Side-chain changes in a minibinder against a Rhodobacterales Tat pathway signal sequence domain protein

The target is a Tat pathway signal sequence domain protein from Rhodobacterales, or possibly one domain of it.

Target sequence: MRFCSALKPGALAAAAFLAQGAALTAEETDQFQLDLNAVTETEAGDCRLTYVAANQSGTALERASYQIALFDGEGVVSRLLVLEFGALVEGKTKVLQFDLAGTPCGAISRIVVNDAPACTASDGSESPLCMSNLAASSRTPIQFGI

Starting binder: SIEVLREVTVIFIDKDDNQWVYDVVIYREDGERRYLPVKVTVRKPGGAVEEEYEPEFEDLPDKVILALEALQ

Backbone model:
Amino acid sequence: MRFCSALKPGALAAAAFLAQGAALTAEETDQFQLDLNAVTETEAGDCRLTYVAANQSGTALERASYQIALFDGEGVVSRLLVLEFGALVEGKTKVLQFDLAGTPCGAISRIVVNDAPACTASDGSESPLCMSNLAASSRTPIQFGI
Amino acid sequence: SIEVLREVTVIFIDKDDNQWVYDVVIYREDGERRYLPVKVTVRKPGGAVEEEYEPEFEDLPDKVILALEALQ
């Protein structure tokens, strides 16, 4: 069994990594990863979004925020939210849960990242990396992307 | 004249994992863009509402103001 560029040995099976692995490695070395890891409906009927953010960009951020658009089952934008992720330390994985009052998970078909209102580097300057190097993904039935 | 432009919700998590939810209306009054803070909801890590009130504009945190301004 052979694998390259992949960070884990598991299901990385040889064929997938002979050529594709090299291309994906370039993205992994300079990317800002934002994964919709889980969605859970609370007892109050609110959708709880669990995000996993990993800053692999090489630049520590003192503040990151993302404007997201929620789409309903008919493909219409139902809400615009700004989620404040706060500081994202280089190489650190951060887990945050956001409860969407009044919006059950079943009312959401997909989530789009519309903008990054804040992407502040540790020196106080605004960085383009939150959008330009964003790798958005979802492990849930709700699509999450750009 | 008053024209509502959009309704925006800003959510942030503080150092104790409380969730701060700011509901704000962006509107135009006589050609000027203004912000009407409608409600702040503070939720504990388990989801229970700790506090809910109508903030004054002067009480909006800078991060909320910056997020609203960046939308234009």

Each effect reported here rests on a model's assessment of a predicted interface, so structures and outcomes alike are computed rather than measured.

Round 1. I13→Y + L71→N gives a predicted loss against the starting design, which remains the parent. Binder I13, on the first strand, lies against target L96 and F98, while loop residue L71 meets target Q67. Both replacements are more polar, which may weaken that packing, but the variant cannot be placed reliably on the target.

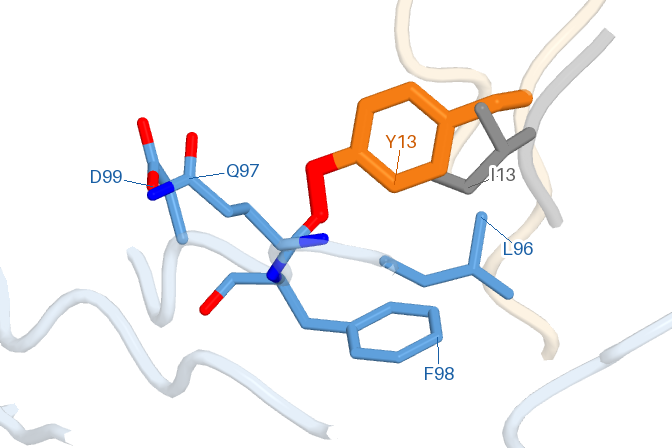
I13→Y beside target L96, Q97, F98 and D99, with the old side chain gray, the new one orange and target residues blue. These views use one predicted model apiece and draw its polar contacts as dashes; the text goes by what most predictions agree on, which may be fewer bonds.

Round 2. T9→Y + R43→Y comes out as a predicted loss and is dropped. In the parent, T9 touches target L81 and pairs its backbone with target V82, and R43 on the third strand forms salt bridges with target D46 and D99. Added bulk or lost charge could be responsible, though the new contacts are too uncertain to tell.

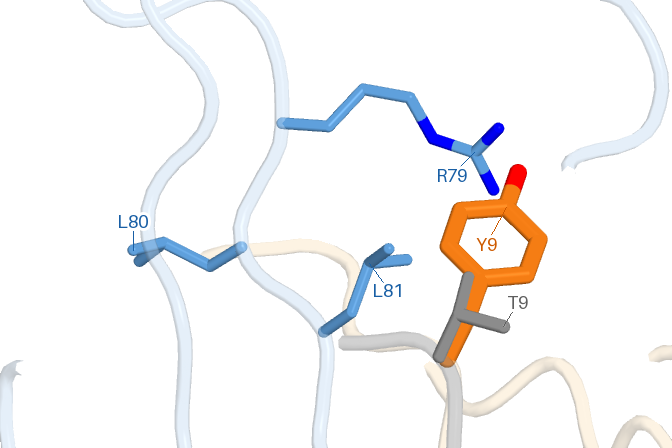
T9→Y near target R79, L80 and L81, with the variant laid onto the parent's pose.

Round 3. For V8→K + I11→L + K63→L, a loss is predicted, so the parent stays. Binder V8 only grazes the target, I11 rests against target L83 and F98, and helix residue K63 has a backbone hydrogen bond with target R63. No dependable binding arrangement emerges for the variant, and no single change can be blamed.

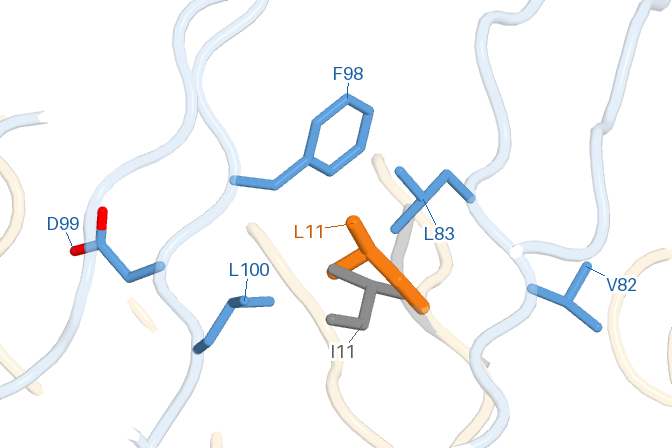
I11→L overlaid on the parent's pose, among target V82, L83, F98, D99 and L100.

Round 4. F12→Y + R43→D + L71→Y leaves the prediction about level and is not kept. Binder Y12 meets target E84 as F12 did. D43 gives up the salt bridges to target D46 and D99, while Y71 hydrogen-bonds to target Q67 and reaches target V82. These effects may cancel, or each may be small.

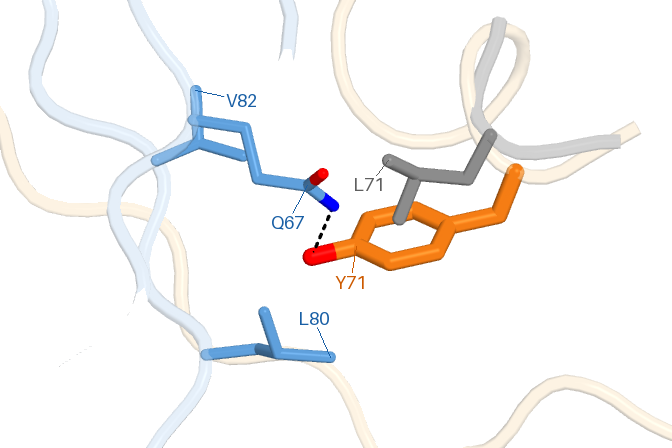
L71→Y with target Q67, L80 and V82.

Round 5. V10→L alone brings a predicted loss and is set aside. The binder's valine sits against target V82. Leucine is longer and generally less inclined to form a strand, but without a reliable model of the complex, the cause stays open.

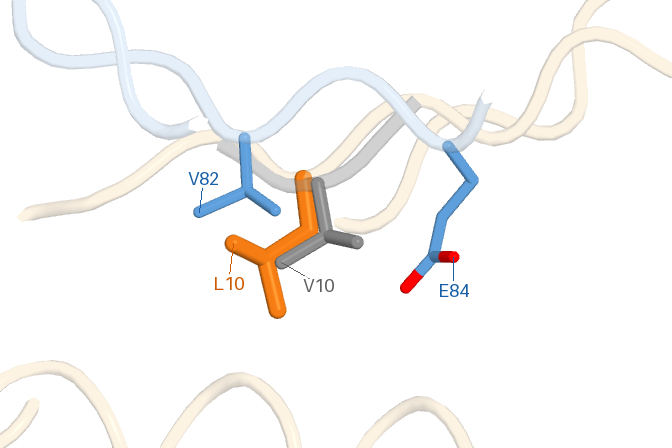
V10→L near target V82 and E84, superimposed on the parent's pose.

Round 6. With Q19→F, the result is a predicted loss, and the parent stands. Q19, on the binder's second strand, contacts target F98 and D99 and hydrogen-bonds to the D99 backbone. A phenylalanine side chain cannot make that bond, which is a plausible explanation, although the variant's placement is uncertain.

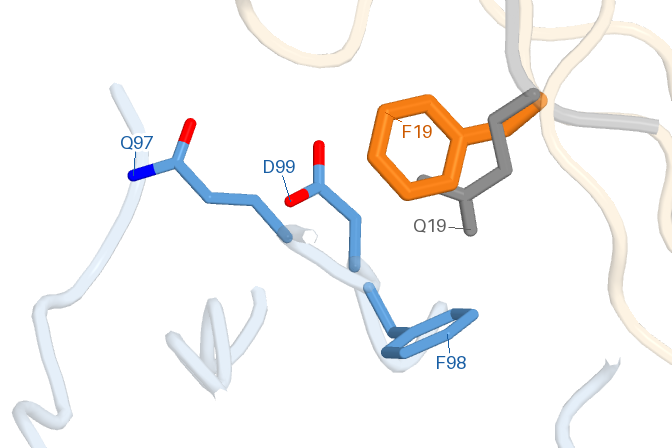
Q19→F beside target Q97, F98 and D99.

Round 7. V8→Y + V10→L produces a large predicted gain and becomes the parent. Where binder V8 only brushed target L80 and V82, Y8 lies against L80 and Q67 and hydrogen-bonds to the latter. Binder L10 keeps the contact with target V82. Elsewhere, T9 gains a hydrogen bond to target R79, and R43 loses its bridge to target D99. Since V10→L alone was a loss, the comparison points to tyrosine, whose long ring and polar tip seem to suit this mixed surface.

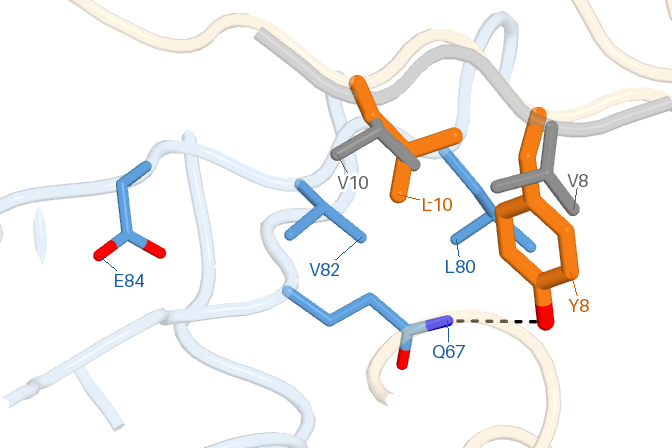
V8→Y + V10→L with target Q67, L80, V82 and E84.

Round 8. L66→E yields a predicted gain and is carried forward. This leucine on the binder's helix had no lasting contact with the target, whereas glutamate forms a salt bridge with target R63. Pairing opposite charges at a previously idle position probably explains the gain.

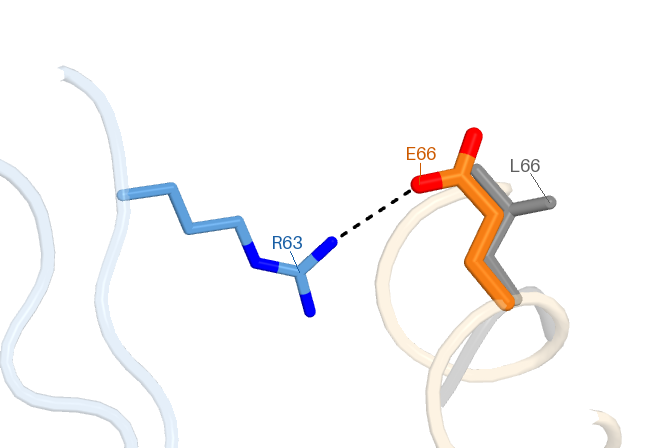
L66→E and target R63.

Round 9. Y8→V + T9→I + Q19→I leads to a large predicted loss and is discarded. The binder's side-chain hydrogen bonds to target Q67, R79 and D99 disappear, although I9 still pairs with the target's strand. The binder also shifts, taking its R43 away from target D46 and close to the like charge of target R48. Removing several polar anchors at once may be what lets it slide.

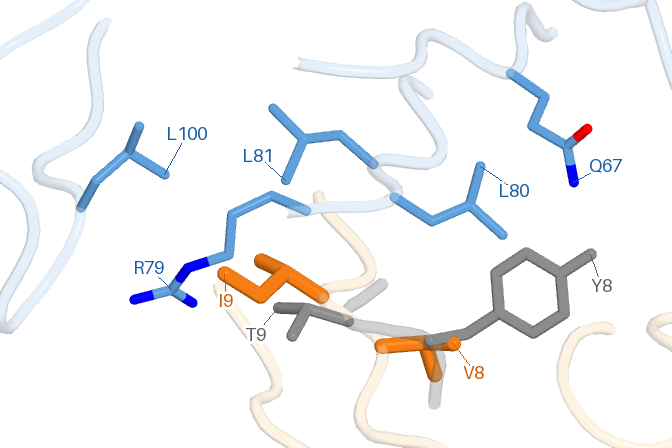
T9→I + Y8→V with target Q67, R79, L80, L81 and L100.

Round 10. After Y8→I + P45→Y, the predicted loss is large, and the parent is retained. Binder position 8 leaves target Q67 and L80 and merely skims target V95. The binder moves, and its loop residues 45 and 46 lose their backbone hydrogen bonds to target R48. Losing either the tyrosine's reach or the proline's rigidity could contribute.

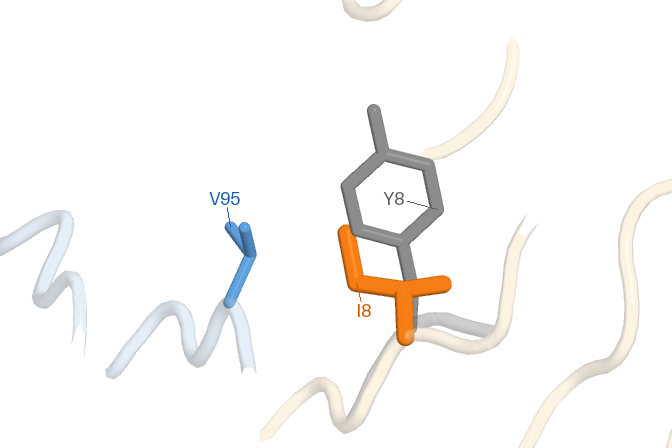
Y8→I near target V95, with the parent laid onto the new pose.

Round 11. L10→M + F12→L + A67→L is a predicted gain, and all three changes enter the parent. Binder positions 10 and 12 keep their partners, target V82 and E84. On the helix, A67 hardly reached target R63 and P117, but L67 settles against both and against target V82. Filling that space looks the likeliest cause, though this round alone cannot separate the changes.

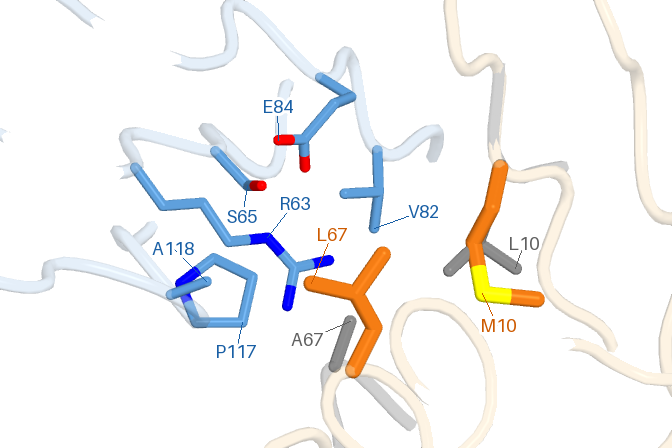
A67→L + L10→M among target R63, V82, E84 and P117.

Round 12. Y8→V + M10→L + L67→A causes a large predicted loss and is not adopted. It shortens both the binder side chain covering target L80 and the one spanning target R63, V82 and P117. The variant has no trustworthy docked position, perhaps because two supports go together.

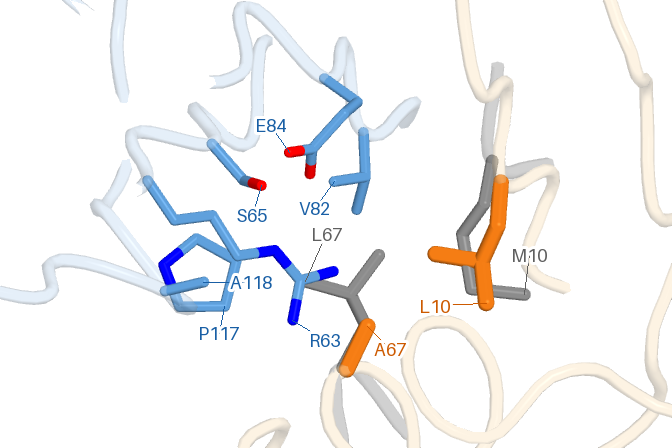
L67→A + M10→L overlaid on the parent's pose, near target R63, V82, E84 and P117.

Round 13. M10→L + L12→F makes essentially no predicted difference, so the parent keeps M10 and L12. Contacts with target V82 and E84 persist, and binder L67 additionally touches target S65 and A118. This variant retains only L67 from round 11, which singles out that leucine as the main source of the earlier gain.

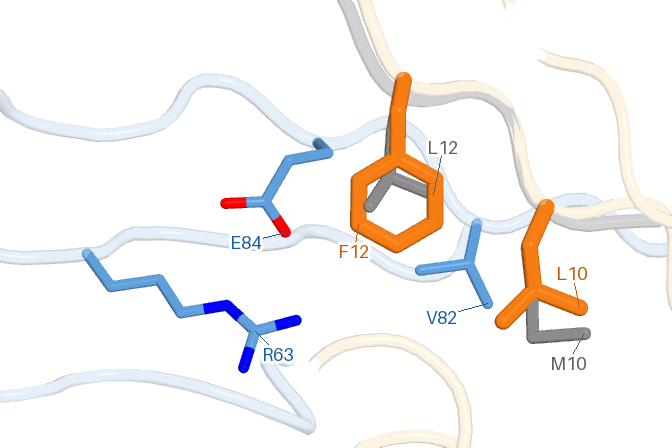
L12→F + M10→L with target R63, V82 and E84.

Round 14. L12→K + K63→D registers a predicted loss and is dropped. Binder K12 lies against target E84 without forming a salt bridge. D63 keeps the backbone hydrogen bond to target R63 but loses the packing that lysine supplied. Both charges look complementary on paper, yet side-chain length and fit may matter more here.

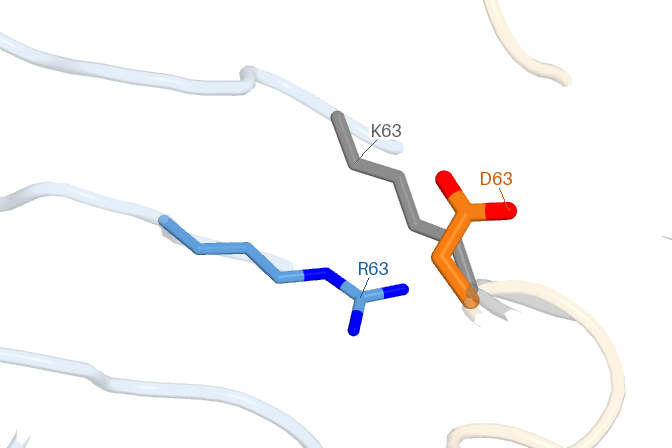
K63→D beside target R63.

Round 15. Y8→V on its own results in a predicted loss, so tyrosine stays. In this parent Y8 rests on target L80, whereas valine makes only glancing contact with target V82. Binder L71 also loses touch with target Q67. The isolated change supports the reading of round 7 and suggests that the ring's packing matters in itself.

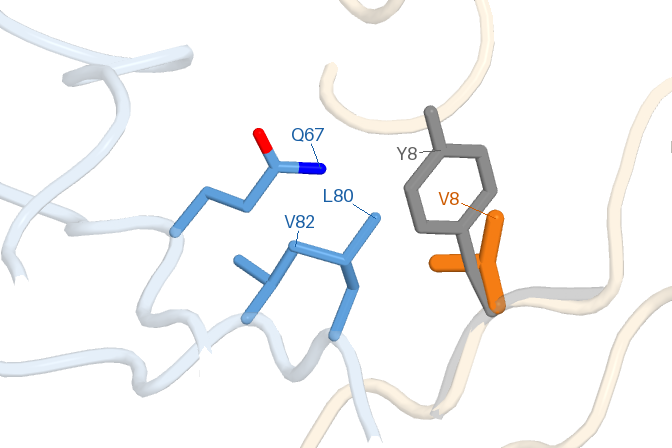
Y8→V with target Q67, L80 and V82.

Round 16. R6→M + L12→F + L67→A shows a large predicted loss, leaving the parent in place. Neither residue at binder position 6 engages the target steadily, and position 12 still meets target E84. Alanine, however, surrenders most of the contact with target R63, V82 and P117. Given round 13, it is the likeliest cause, though it is not tested alone.

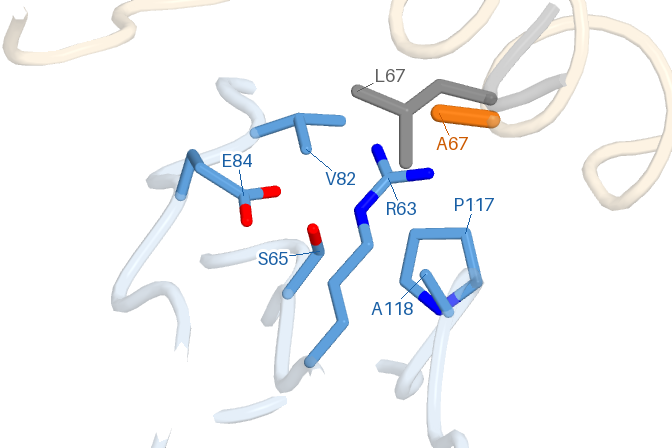
L67→A among target R63, S65, V82, P117 and A118.

Round 17. I11→F delivers a predicted gain and is kept. Binder F11 preserves the backbone hydrogen bonds to target V82 and E84 and the contacts with target L83 and F98, while extending to target L81, D99 and L100. Binder T9 also gains a backbone hydrogen bond with target L80. The ring appears to cover this mostly hydrophobic patch more fully than isoleucine does.

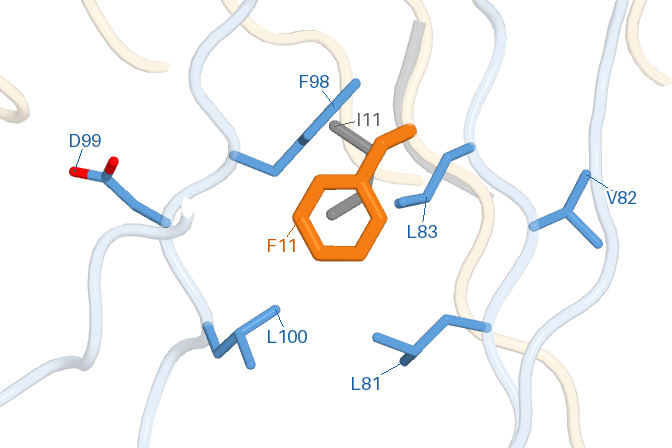
I11→F among target L81, V82, L83, F98, D99 and L100.

The best design overall is the one from round 17, which carries V8→Y + V10→M + I11→F + F12→L + L66→E + A67→L. It shows a large predicted gain over the start, and its interface is modelled with confidence.

Final binder: SIEVLREYTMFLIDKDDNQWVYDVVIYREDGERRYLPVKVTVRKPGGAVEEEYEPEFEDLPDKVIELLEALQ

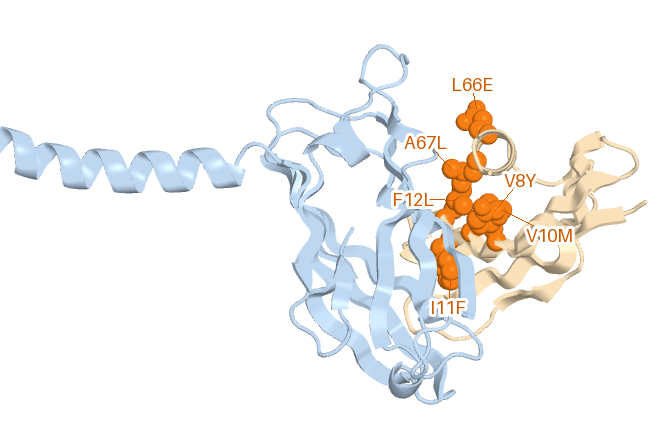
The whole final complex, with the target pale blue, the binder pale orange and side chains that differ from the start as orange spheres.

The predictions favor a binder whose first strand pairs, through the backbone of positions 9 and 11, with target L80, V82 and E84. Along that strand they prefer tyrosine at 8, against target Q67 and L80, and phenylalanine at 11, over target L81, L83, F98 and L100. Binder positions 10 and 12 seem more tolerant once Y8 and L67 are present. On the helix, the preference is for leucine at 67, against target R63, V82 and P117, and glutamate at 66 to pair with target R63. Binder position 19 appears to need a hydrogen-bonding side chain such as glutamine for the backbone of target D99.

The changes to avoid, by these predictions, are shrinking binder positions 8 or 67 and making position 19 hydrophobic. Keeping the binder's T9, I13, P45 and K63 also looks prudent, although each is replaced only alongside other changes.